A nanobody against SecB, step by step

The target was the preprotein translocase subunit SecB from Eubacteriales.

Target sequence: MIDLEKTMVREIKYVNKLGDNATINLESSIKYDSNYNKKEQQSLGKVFLKVGDEDGKKDFYLSIEFHGVFHVDEDLEADVVSNETYKLLYPHLQAYVSSVTALSGIPPLRLPSFQ

Starting nanobody: QVQLQESGGGLVMTGGSLRLSCAVSGRTYGLMMMAWFRQAPGKEREFVSGMAILEGTTYSADSVKDRFTISRDKTKNTVYLQMNSLKPEDTAVYYCAAGYEIPFNSFDRPEAYAYWGQGTQVTVSS

Computed backbone of the complex, before any changes:
Amino acid sequence: MIDLEKTMVREIKYVNKLGDNATINLESSIKYDSNYNKKEQQSLGKVFLKVGDEDGKKDFYLSIEFHGVFHVDEDLEADVVSNETYKLLYPHLQAYVSSVTALSGIPPLRLPSFQ
Amino acid sequence: QVQLQESGGGLVMTGGSLRLSCAVSGRTYGLMMMAWFRQAPGKEREFVSGMAILEGTTYSADSVKDRFTISRDKTKNTVYLQMNSLKPEDTAVYYCAAGYEIPFNSFDRPEAYAYWGQGTQVTVSS
Repeated sequence: MIDLEKTMVREIKYVNKLGDNATINLESSIKYDSNYNKKEQQSLGKVFLKVGDEDGKKDFYLSIEFHGVFHVDEDLEADVVSNETYKLLYPHLQAYVSSVTALSGIPPLRLPSFQ
Repeated sequence: QVQLQESGGGLVMTGGSLRLSCAVSGRTYGLMMMAWFRQAPGKEREFVSGMAILEGTTYSADSVKDRFTISRDKTKNTVYLQMNSLKPEDTAVYYCAAGYEIPFNSFDRPEAYAYWGQGTQVTVSS
């Protein structure tokens, strides 16, 4: 069993200079890093999300470093832990991004769902 | 860090099928995205199909989405491109590409991928 114990936003950069009625296509990327400590039955997952261009080429930029701390009851291989923890953590990132953007006065930014 | 090796290319008749394989070796931990591109003589490299490998989400160019299927064998670190109903215009060198990020809005651009194989020739005859 893999349980999500805690989530944390370690860093967020957010710039929204879009005017009313702006329409833009935003480039985005996501990276995941997983550090599994089998002896302590813990894993630390780090998701890095980037939307838009850093340094102001676009009127919109969002960058998030999002962490999850997991308890791992099973004797699993590191790649299995990486896959499963990413799947458990991603919906929380989706919710956070949607909320932050909606609360800033724009239609919520919705990250793609898993199949 | 990551080495990609394509195989399975060859000569096939129009309407035929081929399955391409991309074997992944080296630092495979942390790979997030795999894709197939192709390049016909005198043309730029174009996106064929890709996969967000942890999520299993797949993407395909409109020209192939009903005929080509990308898949993965997790136990062998191998990604496949199943090509059905092949046409002469599918003739190209096919390349496997990989990256440590999922480029949600630019997955169809070669620049989004850090690692490339040497390619395998697919020739579709009339």

Every structure and binding effect described here was computed, and none was measured.

We began with Asn105Phe in the nanobody's CDR3, numbering each chain sequentially, and it was predicted to weaken binding. The asparagine had rested against target Leu26 and Glu27 and hydrogen-bonded to Ser28, including its backbone. The mutant could not be placed reliably, but a phenyl ring cannot make those bonds, which may explain the loss. The starting design remained the baseline.

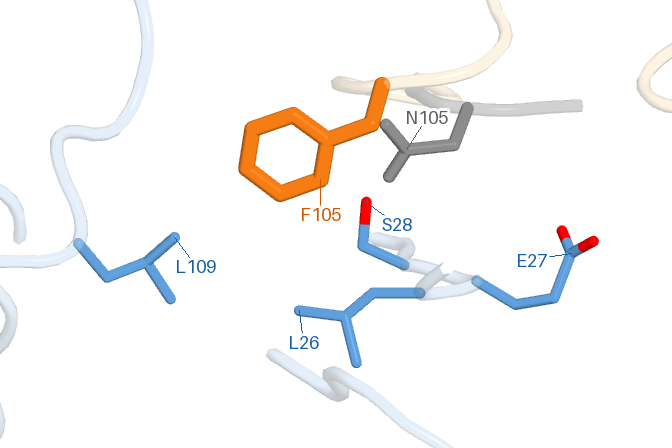
Asn105Phe, with the old side chain gray, the new one orange, and target Leu26, Glu27, Ser28 and Leu109 blue. Each close-up shows one of several predicted models, with close polar atoms joined by dashes; the discussion ignores those that don't recur across predictions.

Next door, Phe104Pro sharply decreased predicted affinity. The phenylalanine had paired its backbone with target Ser28 and lain against Ser28, Ser29, Ile30 and Pro112. Proline has neither an aromatic ring nor a backbone NH, so both packing and pairing may have suffered, although its position was uncertain.

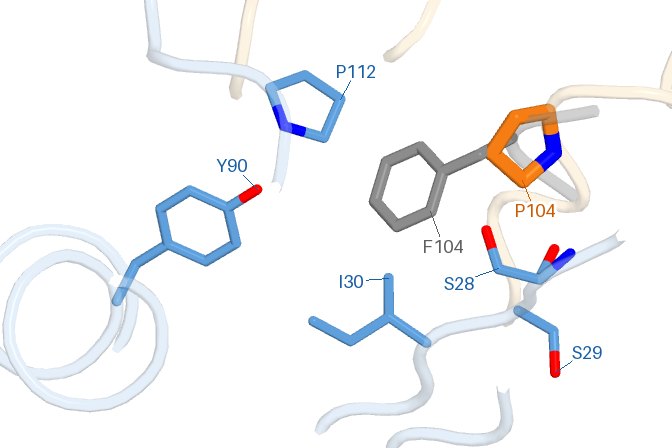
Phe104Pro beside target Ser28, Ser29, Ile30, Tyr90 and Pro112.

The third step, Leu54Tyr + Tyr100Gly, was predicted to weaken binding. Leu54, in CDR2, had sat against target helix residues Asn83 and Tyr86, while Tyr100, in CDR3, only grazed target Ile30 and Lys31. Crowding at the helix and a looser CDR3 were both plausible, but no dependable structure emerged, and neither mutation was tested alone.

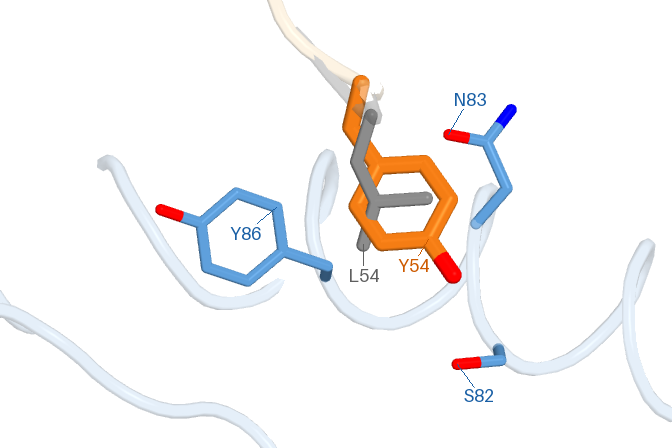
Leu54Tyr near target Ser82, Asn83 and Tyr86.

With Pro103Ile + Phe104Leu, predicted affinity decreased. Pro103 had merely brushed target Ser28 and Ser29, whereas Phe104 had reached across to target Pro112. The new contacts were unresolved. Leucine may have been a poor substitute for a flat ring, or the loop may have missed its proline.

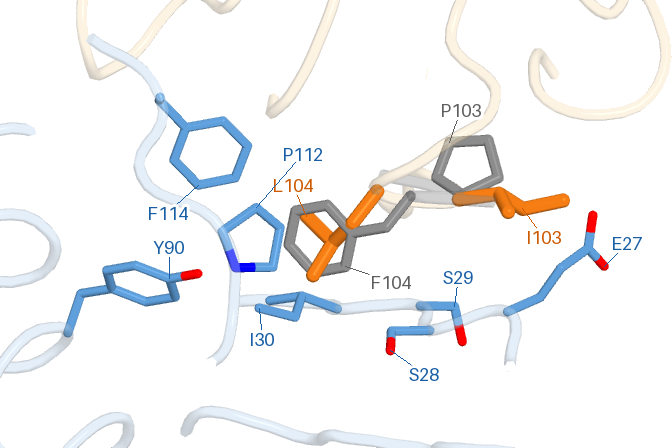
Pro103Ile + Phe104Leu with target Ser28, Ser29, Ile30, Pro112 and Phe114.

Met32Gly + Phe104Arg came next and was predicted to weaken binding greatly. Met32, in CDR1, had leaned on target Tyr32 and Tyr86. Glycine removed that side chain, while arginine put a charge on the residue that had faced target Ile30 and Pro112. Either could have cost hydrophobic packing, but the complex was too uncertain to tell.

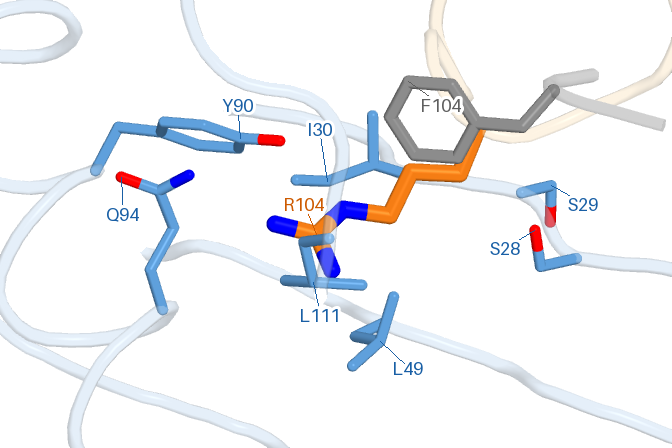
Phe104Arg laid onto the baseline's pose, among target Ser28, Ile30, Leu49, Tyr90 and Leu111.

Step six, Phe104Trp, decreased predicted affinity. Tryptophan kept an aromatic ring, yet found no clear placement. This suggested that the space by target Ile30 and Pro112 was selective for size and shape as well as aromatic character.

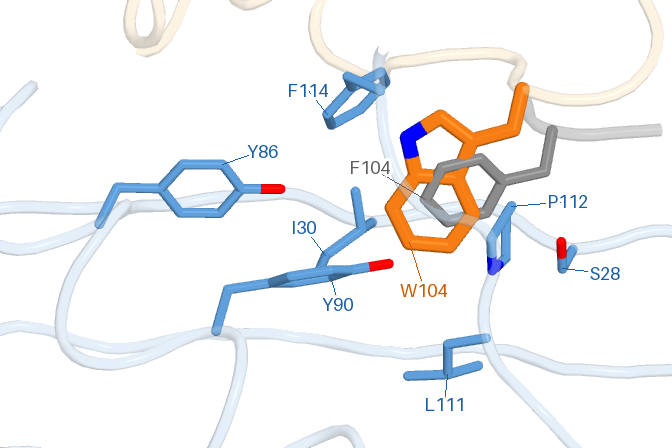
Phe104Trp amid target Ile30, Tyr86, Tyr90, Pro112 and Phe114.

Glu55Ile + Ile102Gln left predicted affinity about the same. In CDR2, isoleucine gave up the glutamate's hydrogen bond to target Tyr86 but still touched Tyr86 and Phe114. In CDR3, glutamine preserved both the backbone pairing and the packing with target Ile30. The lost bond therefore seemed dispensable, unless the mutations offset each other. The pair was not carried forward.

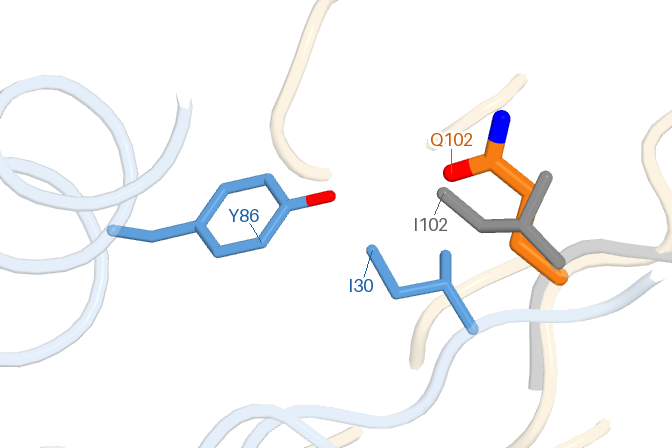
Ile102Gln next to target Ile30 and Tyr86.

In CDR1, Tyr29Ile brought a large decrease in predicted affinity. The tyrosine had lain against target Ser34 and hydrogen-bonded to its backbone. Isoleucine is shorter and has no hydroxyl, so lost reach or polarity could have mattered, though the mutant gave no trustworthy structure to check.

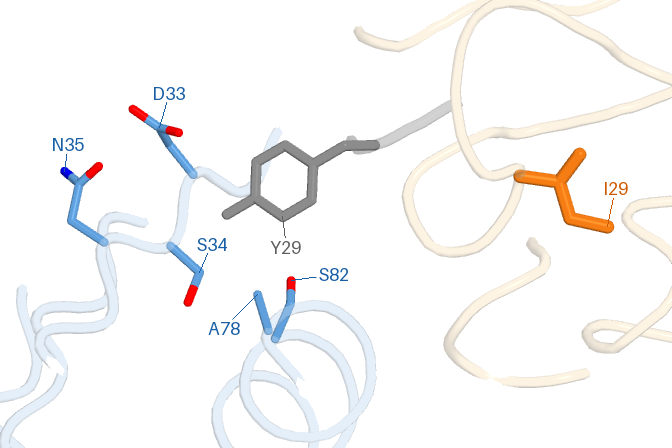
Tyr29Ile overlaid on the baseline's pose, near target Asp33, Ser34, Asn35, Ala78 and Ser82.

The ninth step combined Glu55Gln + Ile102Ser and was predicted to weaken binding. Whether the old contacts with target Tyr86, Phe114 and Ile30 survived was unclear. Small, polar serine perhaps offered Ile30 less surface than isoleucine or glutamine had, but its effect could not be separated from its partner's.

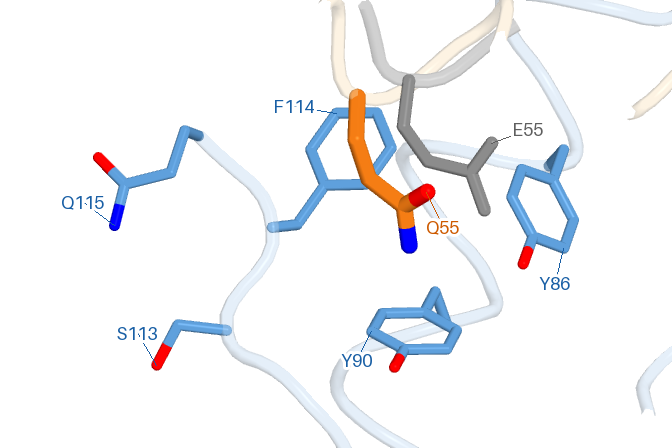
Glu55Gln with target Tyr86, Tyr90, Ser113, Phe114 and Gln115.

With Leu54Ala + Ile102Val, predicted affinity increased. Alanine still met target Asn83 and Tyr86, and valine kept the backbone bond to target Ile30 while its packing moved from Ile30 to Phe114. Elsewhere, nanobody Tyr29 reached target Asp79, the backbone of nanobody Gly30 bonded to target Ser82, and nanobody Met33 met target Phe114. Hydrogen bonds were lost from nanobody Tyr29 and Asn105 to the target backbone, and from nanobody Glu55 to target Tyr86. The smaller side chains may have let the loops settle differently, though neither could take sole credit. This pair became the baseline.

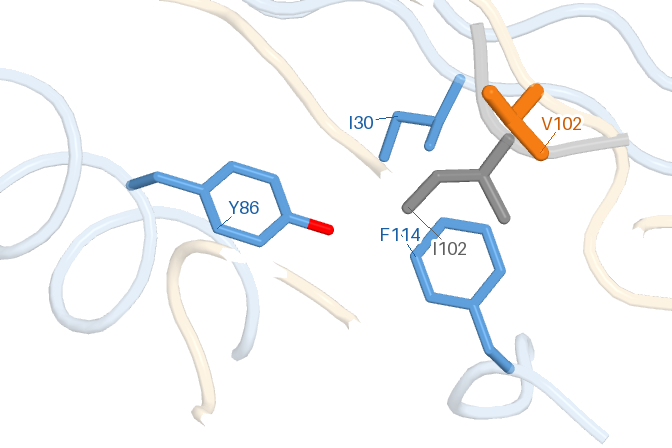
Ile102Val beside target Ile30, Tyr86 and Phe114.

On that background, Glu101Asp in CDR3 was predicted to weaken binding severely. The glutamate had hydrogen-bonded to target Ser29, lain along Ile30 and Lys31, and formed a salt bridge with Lys50. Aspartate has the same charge but is one methylene shorter. Its contacts could not be established, but reach seemed the likely problem.

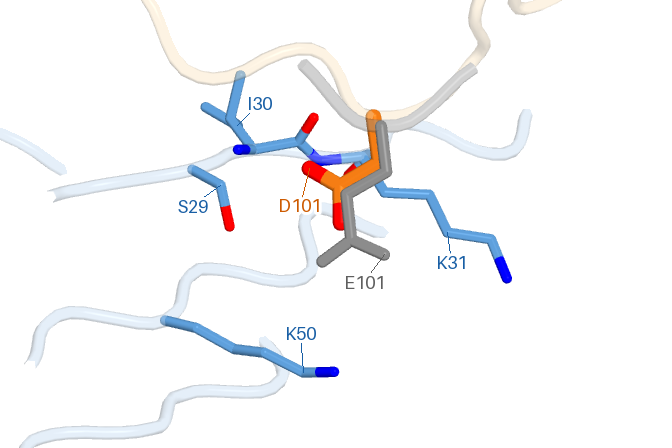
Glu101Asp superimposed on the baseline's pose, with target Ser29, Ile30, Lys31 and Lys50.

After Val102Met + Phe104Tyr, predicted affinity decreased steeply. In the baseline, Val102 touched target Phe114, while Phe104 paired with the backbones of target Ser28 and Gln115 and nestled among residues including Ile30, Tyr90, Pro112 and Phe114. An added hydroxyl might have fitted badly there, or the longer methionine might have crowded its neighbours. No reliable arrangement emerged to distinguish these ideas.

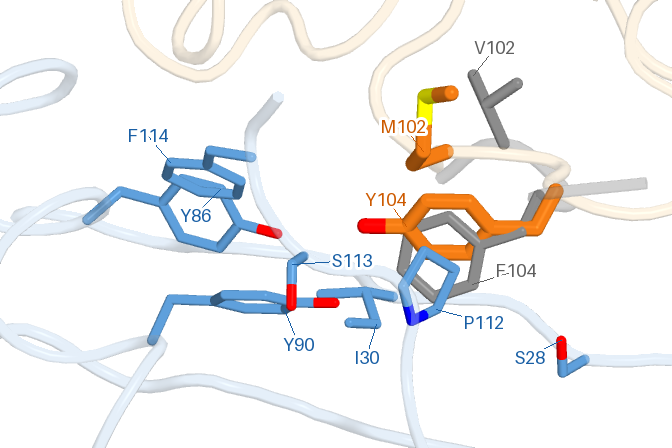
Val102Met + Phe104Tyr among target Ser28, Ile30, Tyr90, Pro112 and Phe114.

Further along CDR3, Phe107Tyr was predicted to weaken binding. Phenylalanine had rested on target Phe114 and Gln115, whereas tyrosine held no lasting contact, perhaps because its hydroxyl preferred water. Other CDR3 residues gained contacts along target Ser28 to Ile30, but nanobody Tyr29, Gly30 and Met33 lost theirs with target Ala78, Ser82 and Phe114, respectively. The baseline stood.

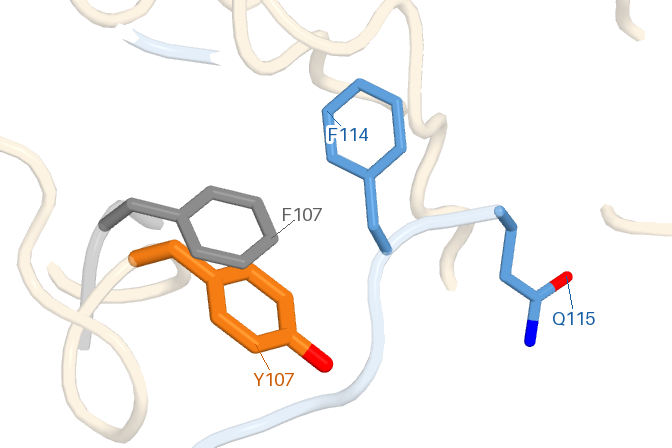
Phe107Tyr near target Phe114 and Gln115.

Pro103His, also in CDR3, was predicted to strengthen binding. In the current baseline the proline touched target Glu27 and Ser29, and histidine kept only Ser29. However, nanobody Asn105 picked up Glu27 and regained its bond to the backbone of target Ser28. Meanwhile nanobody Tyr29 left target Ala78, and nanobody Gly30 and Tyr59 lost hydrogen bonds to target Ser82 and Phe114. This mixed exchange did not clearly explain the gain, although lifting proline's constraint may have helped the loop follow the target strand. His103 joined the baseline.

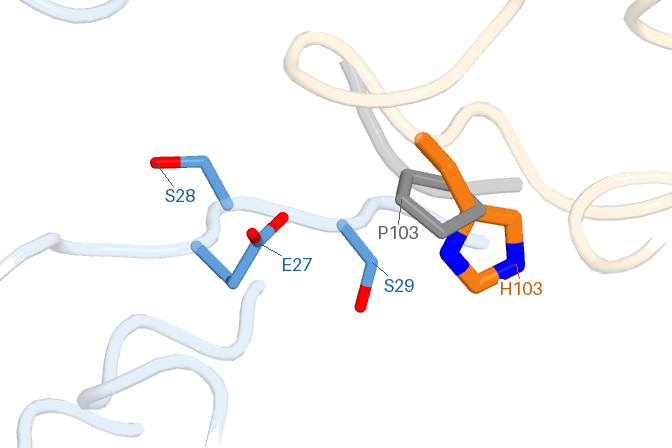
Pro103His alongside target Glu27, Ser28 and Ser29.

Phe104Gly produced a large decrease in predicted affinity. Glycine retained the backbone bond to target Ser28 but lost all the packing against Ser28, Ile30, Tyr90, Pro112 and Phe114. Nanobody Met33 and Ala52 also parted from target Phe114, and nanobody Ala54 from target Tyr86, although nanobody Glu101 gained target Lys31. Backbone pairing was apparently insufficient without the ring, and Phe104 stayed.

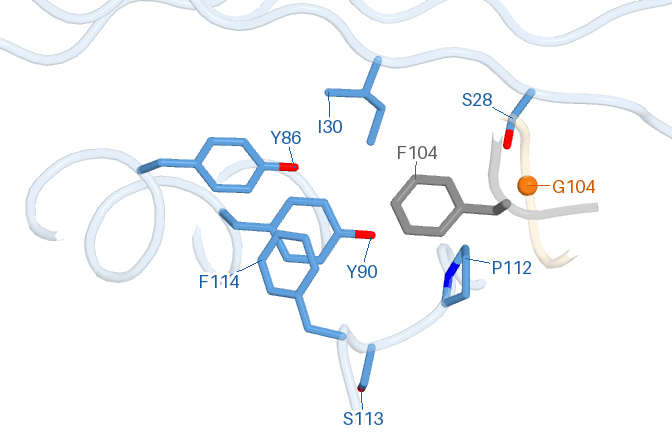
Phe104Gly with target Ser28, Ile30, Tyr90, Pro112 and Phe114.

Then came Val102Phe, and predicted affinity increased. Both residues paired with the backbone of target Ile30, but where valine had packed only against Phe114, phenylalanine spanned Ile30 and Phe114. Bridging those hydrophobic side chains plausibly helped. Nanobody Tyr29, Gly30 and Glu55 also regained contact with target Ala78, Ser82 and Tyr86, respectively, while nanobody Met33, Ala52 and Tyr59 let go of target Phe114. The mutation was kept.

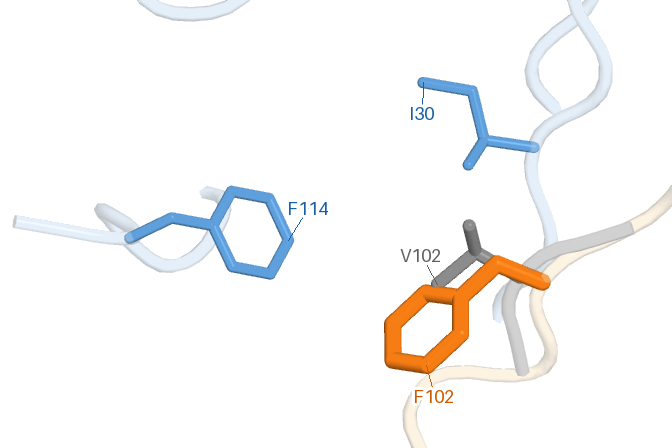
Val102Phe beside target Ile30 and Phe114.

The best design thus carried Leu54Ala + Ile102Phe + Pro103His relative to the start. Its predicted affinity was far higher, and its interface was modelled with confidence.

Final nanobody: QVQLQESGGGLVMTGGSLRLSCAVSGRTYGLMMMAWFRQAPGKEREFVSGMAIAEGTTYSADSVKDRFTISRDKTKNTVYLQMNSLKPEDTAVYYCAAGYEFHFNSFDRPEAYAYWGQGTQVTVSS

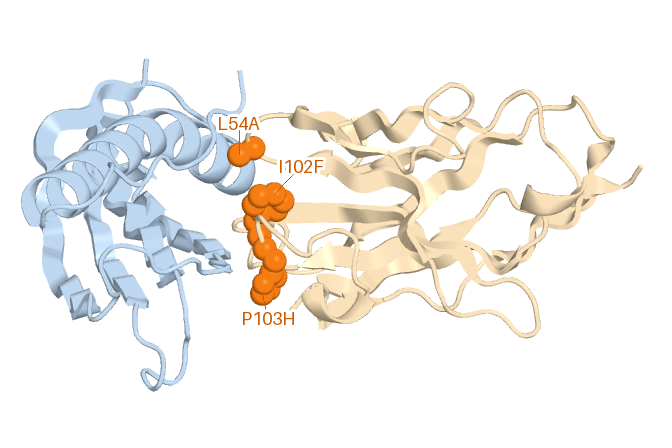
The final complex, with the target pale blue, the nanobody pale orange, and side chains that differ from the start as orange spheres.

So what did this target want from a binder? The predictions favored a CDR3 running along the target strand, with the backbones of nanobody positions 102 and 104 bonded to target Ile30 and Ser28. They favored phenylalanine at both positions, covering the hydrophobic surface of target Ile30, Pro112 and Phe114. Position 102 accepted several side chains, whereas every design that replaced Phe104 fared worse. Around that core, the preferred nanobody residues were a full-length glutamate at 101 and histidine at 103, both against target Ser29, a hydrogen-bonding asparagine at 105, and phenylalanine rather than tyrosine at 107.

Against the target helix, the favored nanobody kept Tyr29, Met32 and Glu55 and carried a small alanine at 54, though of these only position 29 was tested alone. Above all, the predictions argued against removing the ring at 104, shortening Glu101, or exchanging Tyr29 for isoleucine.